# Mutating a minibinder against bacterial 5-carboxymethyl-2-hydroxymuconate isomerase

Target sequence: MPHIIVEYTDHLNVDIEKLTIELHHTLCHQPTVTAQAVKTRALPVKATVVGEGKDHDKMIHICLKLLPGRDDNLRKAMAQALCDTARKIAMDEHITISVETAELHAPSYIK

Starting binder: NSLFGGDLSPEEQAEANEIYVEFQKQLTAAYNAAKAKAKSPEEKERVKQKFNGLQQILDELFDK

Computed backbone of the complex, before any changes:
């Protein structure tokens, strides 16, 4: 069930396919994860403005969606691992990287 | 196949999902307890692999 959704400034000087694969593998190696259930995708965003809106300022934002039942510390550890992976691959300091976790609504989640 | 099979009513599906969340809470608590007893990186890795196997069983039973 875990979903990884990456939104990123279009035309980044980053290997997006490698980023997507490595984020997927990073989560698959986290505790309490069914590797076969992980789904990961990256979506280019044509228009982004970051902070003060300088031309070189770019972003990568990662949302990890999980069903309920994991505690805050476990969710934080997963988000940190994804952030660390993204930082290692996107080495440009002008790229702002952020990660959030979101909770899937268990009564209405259909697979 | 899932524990409940297919073709659950919306009410039955909501009940199954609530039960899934309760099992996930218990699995998370058990993982935390086992991790706290692990003394080496190798022991922590074995705990992780065990609980990933348990997570897979849970997810298969509830079709998640």
């Amino acid at each position: 069930m875990p979903h990884i959704i990456v939104e990123y400034t279009d035309h980044l000087n980053v290997d997006i396919e490698k980023l997507t694969i490595e984020l997927h593998h990073t989560l698959c190696h986290q505790p309490t994860v069914t590797a076969q259930a992980v789904k990961t995708r990256a979506l280019p965003v044509k228009a982004t403005v970051v902070g003060e809106g300088k031309d070189h300022d770019k972003m990568i934002h990662i949302c990890l969606k999980l069903l309920p039942g994991r505690d805050d510390n476990l969710r934080k550890a997963m988000a940190q691992a994804l952030c660390d992976t993204a930082r290692k691959i996107a080495m440009d300091e002008h790229i702002t990287i952020s990660v959030e976790t979101a909770e899937l609504h268990a009564p209405s989640y259909i697979k | 196949n899932s524990l409940f099979g297919g073709d659950l009513s919306p009410e039955e599906q909501a009940e199954a999902n609530e039960i899934y969340v309760e099992f996930q809470k218990q699995l998370t608590a058990a993982y935390n307890a086992a991790k706290a007893k692990a003394k080496s990186p190798e022991e922590k890795e074995r705990v992780k692999q065990k609980f990933n196997g348990l997570q897979q069983i849970l997810d298969e039973l509830f079709d998640k």

All structures and effects on binding here are computed, not measured, and reflect how a prediction model judges the interface.

## Round 1: tyrosine 20 to histidine

Does a smaller ring suit this spot in the binder's first helix?

Result: Predicted affinity is lower. His20 still rests against target Leu67, but binder Gln24, Leu27 and Lys64 lose interactions with target Arg70, Thr32 and Met1, respectively. The larger ring may help seat the binder.

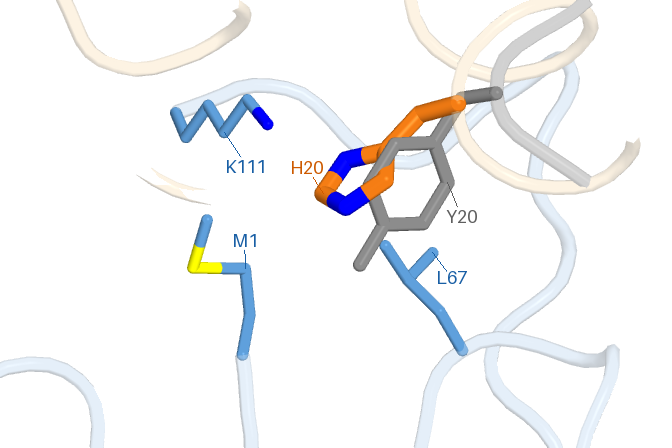
Tyrosine 20 (gray, old) to histidine (orange, new), with target Met1, Leu67 and Lys111 in blue. Dashes in these pictures mark polar contacts in a single prediction; some don't hold up in repeat predictions, and the text doesn't count them.

## Round 2: lysine 64 to leucine

What does a hydrophobic residue do at the binder's C-terminal tail?

Result: The modelled interaction gets stronger, and this becomes the working design. Lysine touches target Leu67 and makes a backbone hydrogen bond with Met1; leucine instead lies against target Tyr109, whose ring plausibly suits a nonpolar partner. Binder Asn17 gains a hydrogen bond to that tyrosine's backbone, while Ala14 and Glu18 meet target Pro107.

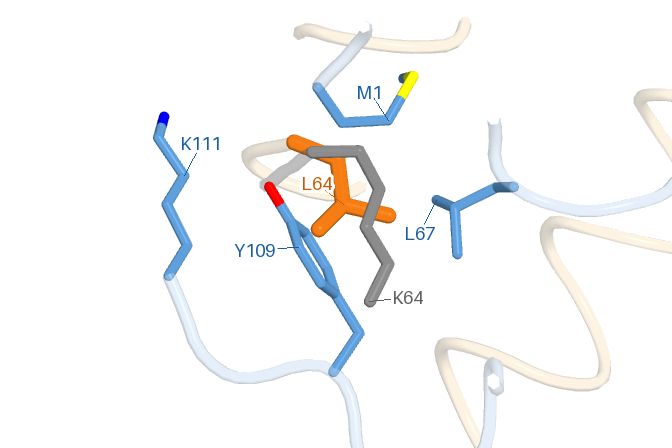
Lysine 64 to leucine, with target Met1, Leu67, Tyr109 and Lys111.

## Round 3: asparagine 32 to aspartate

Can an acid replace this first-helix amide?

Result: The mutant comes out behind in the prediction. A hydrogen bond to target Asp71 gives way to two neighboring negative charges, which probably repel.

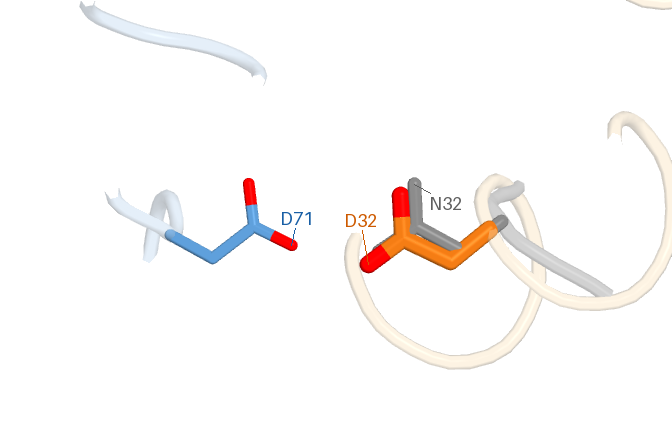
Asparagine 32 to aspartate, beside target Asp71.

## Round 4: leucine 27 to valine, threonine 28 to tyrosine, glutamine 55 to arginine

How do these mutations across both helices fare together?

Result: Predicted affinity is far lower. Beforehand, binder Leu27 and Gln55 meet the target's Thr32 loop, and binder Thr28 hydrogen-bonds to the backbone of target Gly69. The mutant cannot be placed reliably. Crowding by the larger residues is possible, but no single mutation can be blamed.

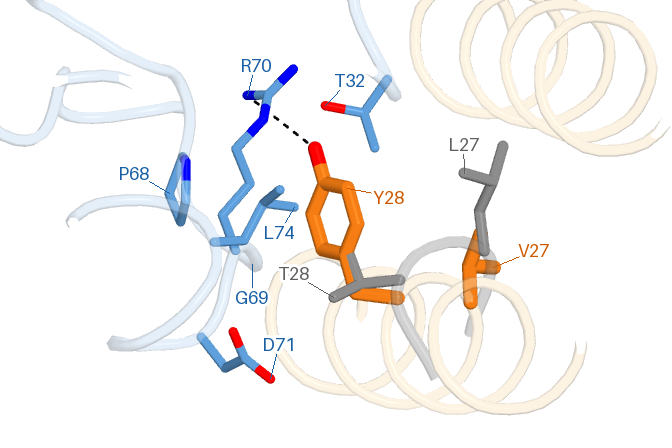
Threonine 28 to tyrosine and leucine 27 to valine, near target Thr32, Gly69, Arg70 and Asp71.

## Round 5: alanine 14 to glutamate

Does a charge early in the first helix matter?

Result: Predicted affinity is about the same, so alanine stays. Either side chain touches target Pro107, and the acid finds no evident partner.

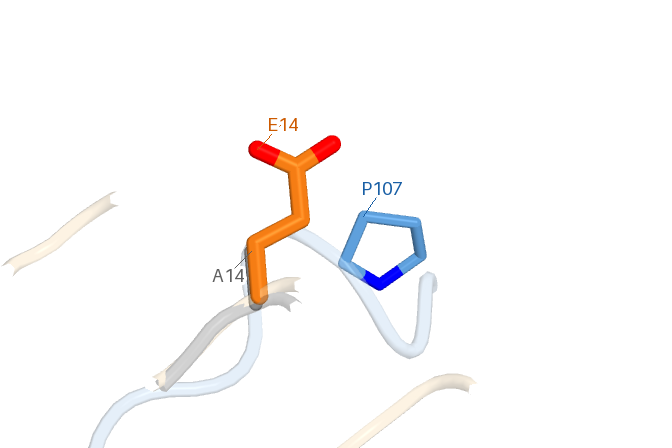
Alanine 14 to glutamate, beside target Pro107.

## Round 6: aspartate 59 to alanine

What happens without this second-helix carboxylate?

Result: The designs are about level by the score, and aspartate is kept. Alanine only grazes target Met1 and Thr34, and binder positions 55, 56 and 59 lose their hydrogen bonds to that threonine. Those bonds appear dispensable here.

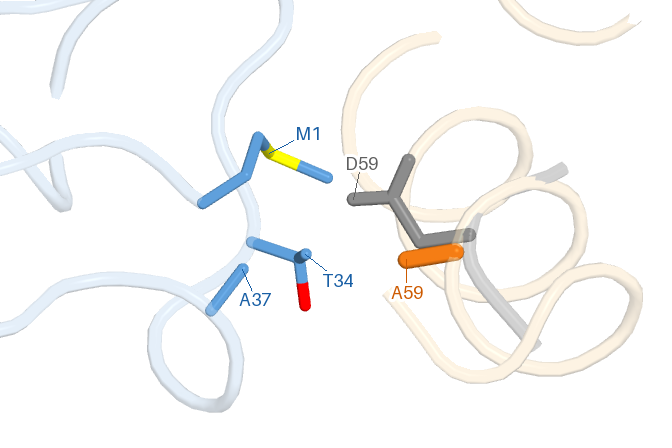
Aspartate 59 to alanine, with target Met1, Thr34 and Ala37.

## Round 7: phenylalanine 23 to leucine

Can leucine stand in for this first-helix ring?

Result: The modelled interaction gets weaker. Neither residue consistently reaches the target, so direct contacts do not explain it. Binder Glu18 leaves target Pro107, perhaps reflecting a shift in the helix.

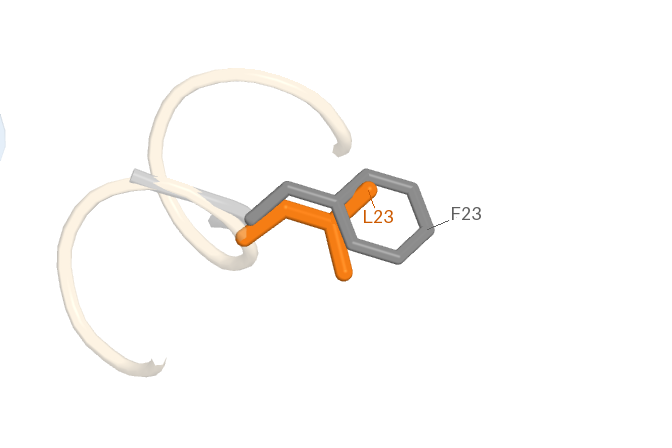
Phenylalanine 23 to leucine, with no target residue close enough to draw.

## Round 8: tyrosine 20 to leucine

What if this first-helix side chain is aliphatic?

Result: The mutant falls far behind in the prediction. Tyrosine lies against target Met1 and Leu67, whereas leucine scarcely reaches Leu67, and binder Leu64 leaves target Tyr109. Together with histidine's outcome, this suggests a need for a large aromatic ring.

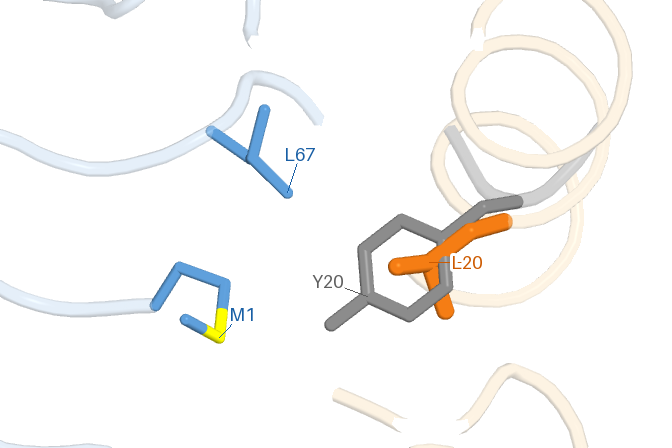
Tyrosine 20 to leucine, with target Met1 and Leu67.

## Round 9: asparagine 52 to serine

How does a shorter polar residue fare in the second helix?

Result: It is inferior by the score. Asparagine hydrogen-bonds to the target backbone at Gln30, Thr32 and Val33 and touches Pro31. Serine keeps only the Gln30 bond, probably lacking the reach and bonding groups to span this loop.

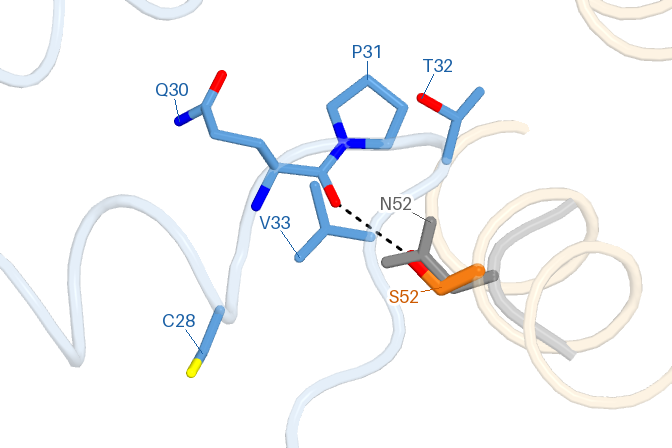
Asparagine 52 to serine, with target Gln30, Pro31, Thr32 and Val33.

## Round 10: lysine 48 to tyrosine

What does an aromatic ring do at this second-helix position?

Result: The prediction hardly moves, and lysine stays. Both residues bond to the backbone of target His29 and touch Pro31. Tyrosine adds packing against His29, perhaps offset by contacts lost elsewhere with target Thr32 and Val33.

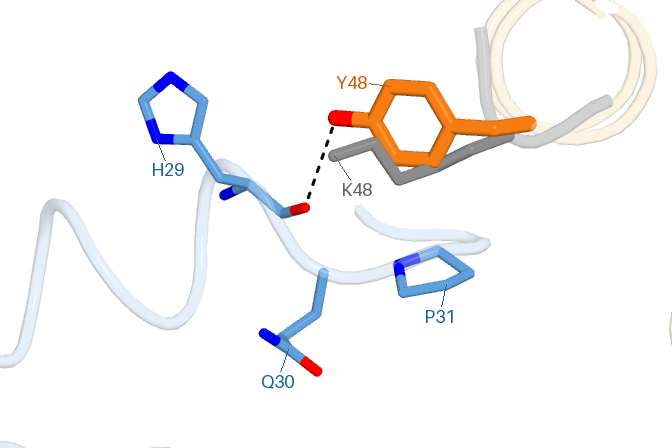
Lysine 48 to tyrosine, with target His29, Gln30 and Pro31.

## Round 11: aspartate 59 to glutamate

Does lengthening this second-helix acid make a difference?

Result: Predicted affinity is lower. Glutamate keeps the hydrogen bond to target Thr34 and reaches Met1, but binder Leu64 trades packing on target Tyr109 for a bond to Lys111. Since alanine is tolerated, the extra length may be disturbing the tail.

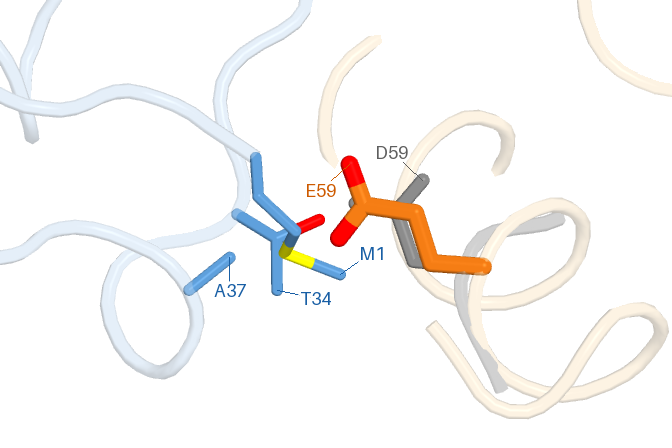
Aspartate 59 to glutamate, with target Met1, Thr34 and Ala37.

## Round 12: lysine 48 to valine

How does a short, branched side chain compare with this lysine?

Result: Valine comes out ahead in the prediction and joins the working design. It gives up the bond to target His29 but stays against Pro31, while the backbone of binder Leu64 gains a bond to target Lys111. A compact hydrophobic group may suit the proline ring better than lysine or tyrosine does.

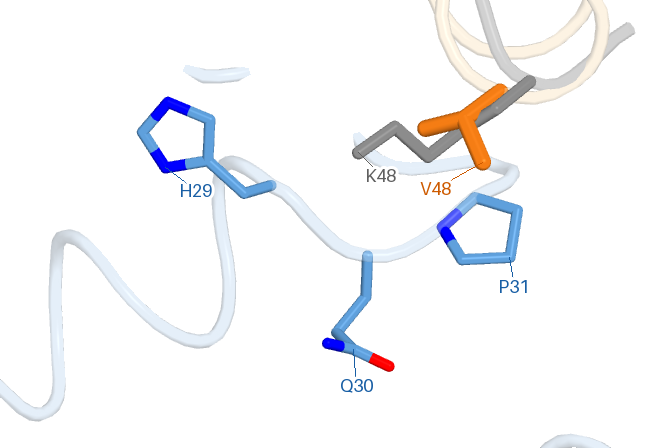
Lysine 48 to valine, with target His29, Gln30 and Pro31.

## Round 13: glutamine 24 to leucine

What follows from making this first-helix position nonpolar?

Result: The modelled interaction gets much weaker. Glutamine fits against target Gly69 and Arg70; with leucine, the binder's placement becomes uncertain. This loop may need a slender, polar neighbor.

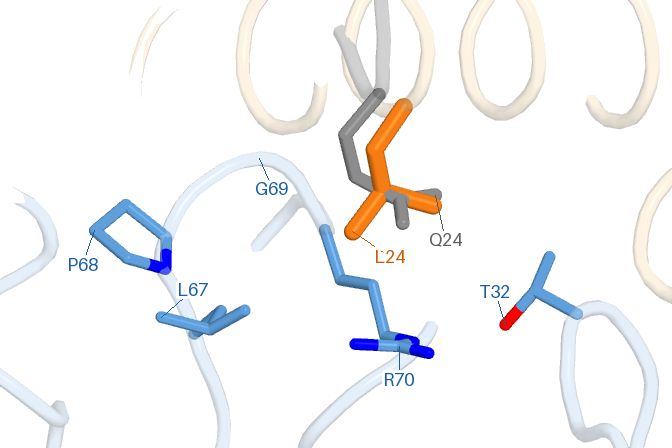
Glutamine 24 to leucine, near target Thr32 and Leu67 through Arg70.

## Round 14: asparagine 32 to alanine

Is a methyl group enough at this first-helix site?

Result: Alanine is inferior by the score. The hydrogen bond to target Asp71 disappears, and binder Asn52 loses much of its hold on the target's Pro31 loop. Alongside the aspartate outcome, this suggests that Asp71 favors a hydrogen-bond donor.

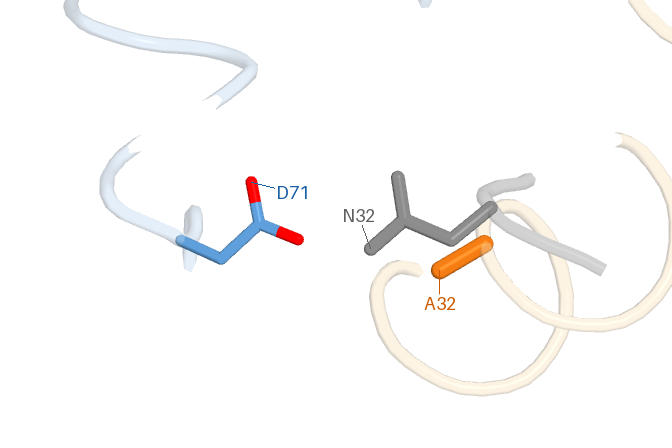
Asparagine 32 to alanine, beside target Asp71.

## Round 15: glutamine 13 to arginine, glutamate 18 to leucine, phenylalanine 51 to serine

What comes of pairing two first-helix mutations with one in the second?

Result: Predicted affinity is higher, and all three enter the working design. Where phenylalanine only brushes target Thr32, serine sits against it and hydrogen-bonds to its backbone. Binder Leu18 keeps glutamate's contact with target Pro107, and binder Arg13 skims target Tyr109 and Ile110, where glutamine has no steady contact. Binder Gln55 also gains a bond to target Arg70. The new bonds may help, but no mutation is tested alone.

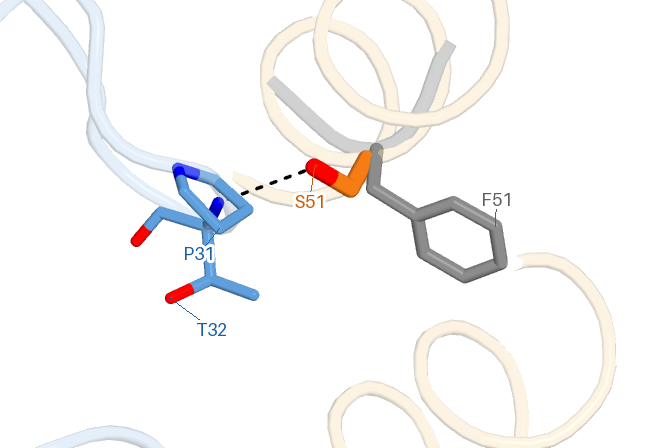
Phenylalanine 51 to serine, with target Pro31 and Thr32.

## Round 16: tyrosine 31 to lysine, asparagine 52 to methionine, aspartate 59 to glutamine

How does the interface respond to this combination across both helices?

Result: The design is far inferior by the score. The original residues line the target loop from Gln30 to Thr34, and the mutant has no dependable docking position. Losing the bonds of binder Asn52 may contribute, though the effects cannot be separated.

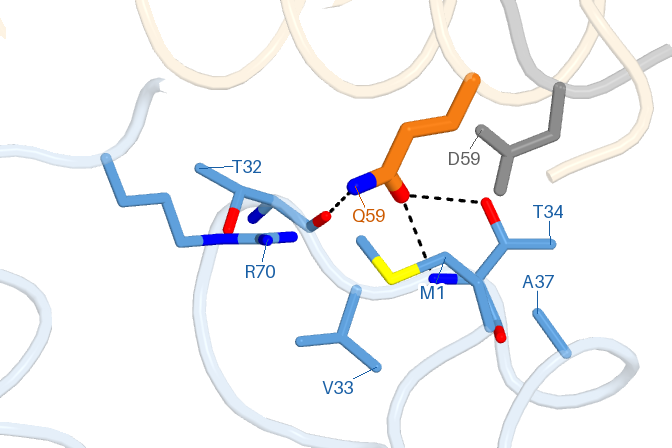
Aspartate 59 to glutamine, near target Met1, Thr34 and Ala37.

## Round 17: leucine 64 to glutamine

Does a neutral, polar residue suit the tail?

Result: The modelled interaction weakens. Glutamine leaves target Tyr109 and Lys111 and adopts the starting lysine's arrangement, touching target Leu67 and bonding to Met1 backbone to backbone. This supports a hydrophobic preference here.

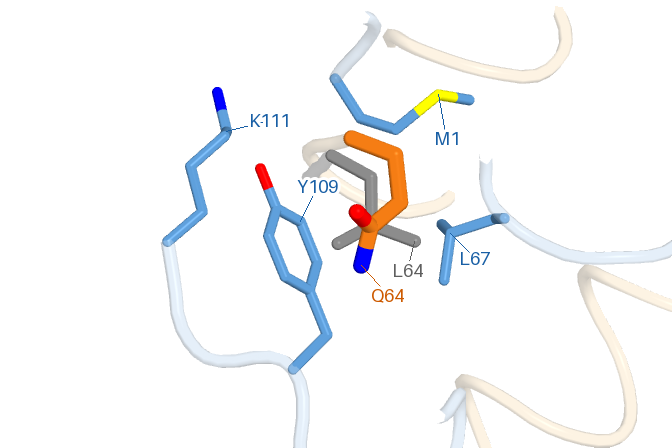
Leucine 64 to glutamine, with target Met1, Leu67, Tyr109 and Lys111.

## Round 18: glutamine 56 to histidine

What changes when a ring replaces this second-helix amide?

Result: Predicted affinity is essentially unchanged, so glutamine remains. Both residues touch target Thr34 and bond to it through their own backbone, which may explain the tolerance.

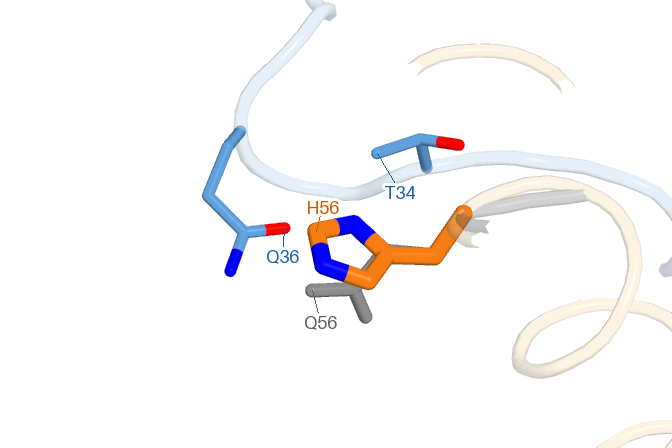
Glutamine 56 to histidine, with target Thr34 and Gln36.

## Round 19: tyrosine 31 to methionine, serine 51 to asparagine, asparagine 52 to valine

What happens when this first-helix ring and two polar second-helix residues change together?

Result: The mutant lands far behind in the prediction. Binder Met31 keeps target Thr32 but exchanges Pro31 for Leu74. Binder Asn51 hardly reaches target Thr32, and valine makes no lasting contact. Both positions lose their bonds to the target backbone, a plausible cause, although no mutation is isolated.

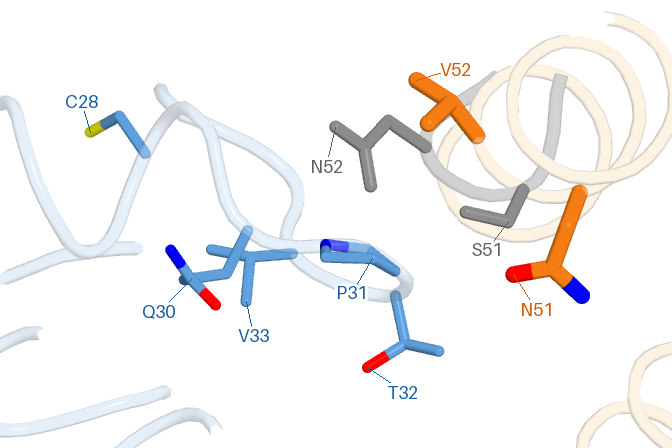
Asparagine 52 to valine and serine 51 to asparagine, near target Gln30 through Val33.

## The resulting design

The best design carries glutamine 13 to arginine, glutamate 18 to leucine, lysine 48 to valine, phenylalanine 51 to serine and lysine 64 to leucine. Its predicted affinity is far higher than the starting binder's, and its interface is modelled with confidence.

Final binder: NSLFGGDLSPEERAEANLIYVEFQKQLTAAYNAAKAKAKSPEEKERVVQKSNGLQQILDELFDL

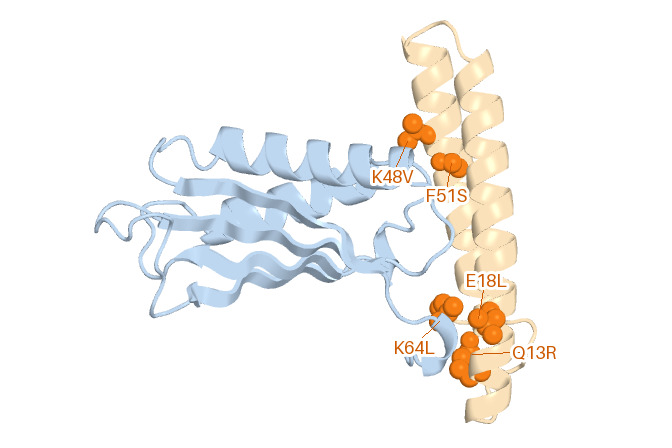
The final complex, with the target pale blue, the binder pale orange and mutated side chains as orange spheres.

## What this target wants from a binder

The predictions favor polar side chains matched to two target loops. Along target Gln30 to Thr34, binder Asn52 bonds to the backbone, as does Ser51, which is favored only as part of a combination. Along target Leu67 to Asp71, the preferences are a large aromatic at binder position 20, glutamine at 24 and a hydrogen-bond donor at 32.

Hydrophobic residues are favored at binder position 48, where valine meets target Pro31, and at 64, where leucine meets target Met1 and Tyr109. Binder Phe23 seems worth keeping despite having no steady target contact, while positions 14 and 56 tolerate the mutations tried.

The predictions argue against an acid facing target Asp71, smaller residues at binder positions 20 or 52, leucine at 24, a longer acid at 59 and a polar side chain at 64.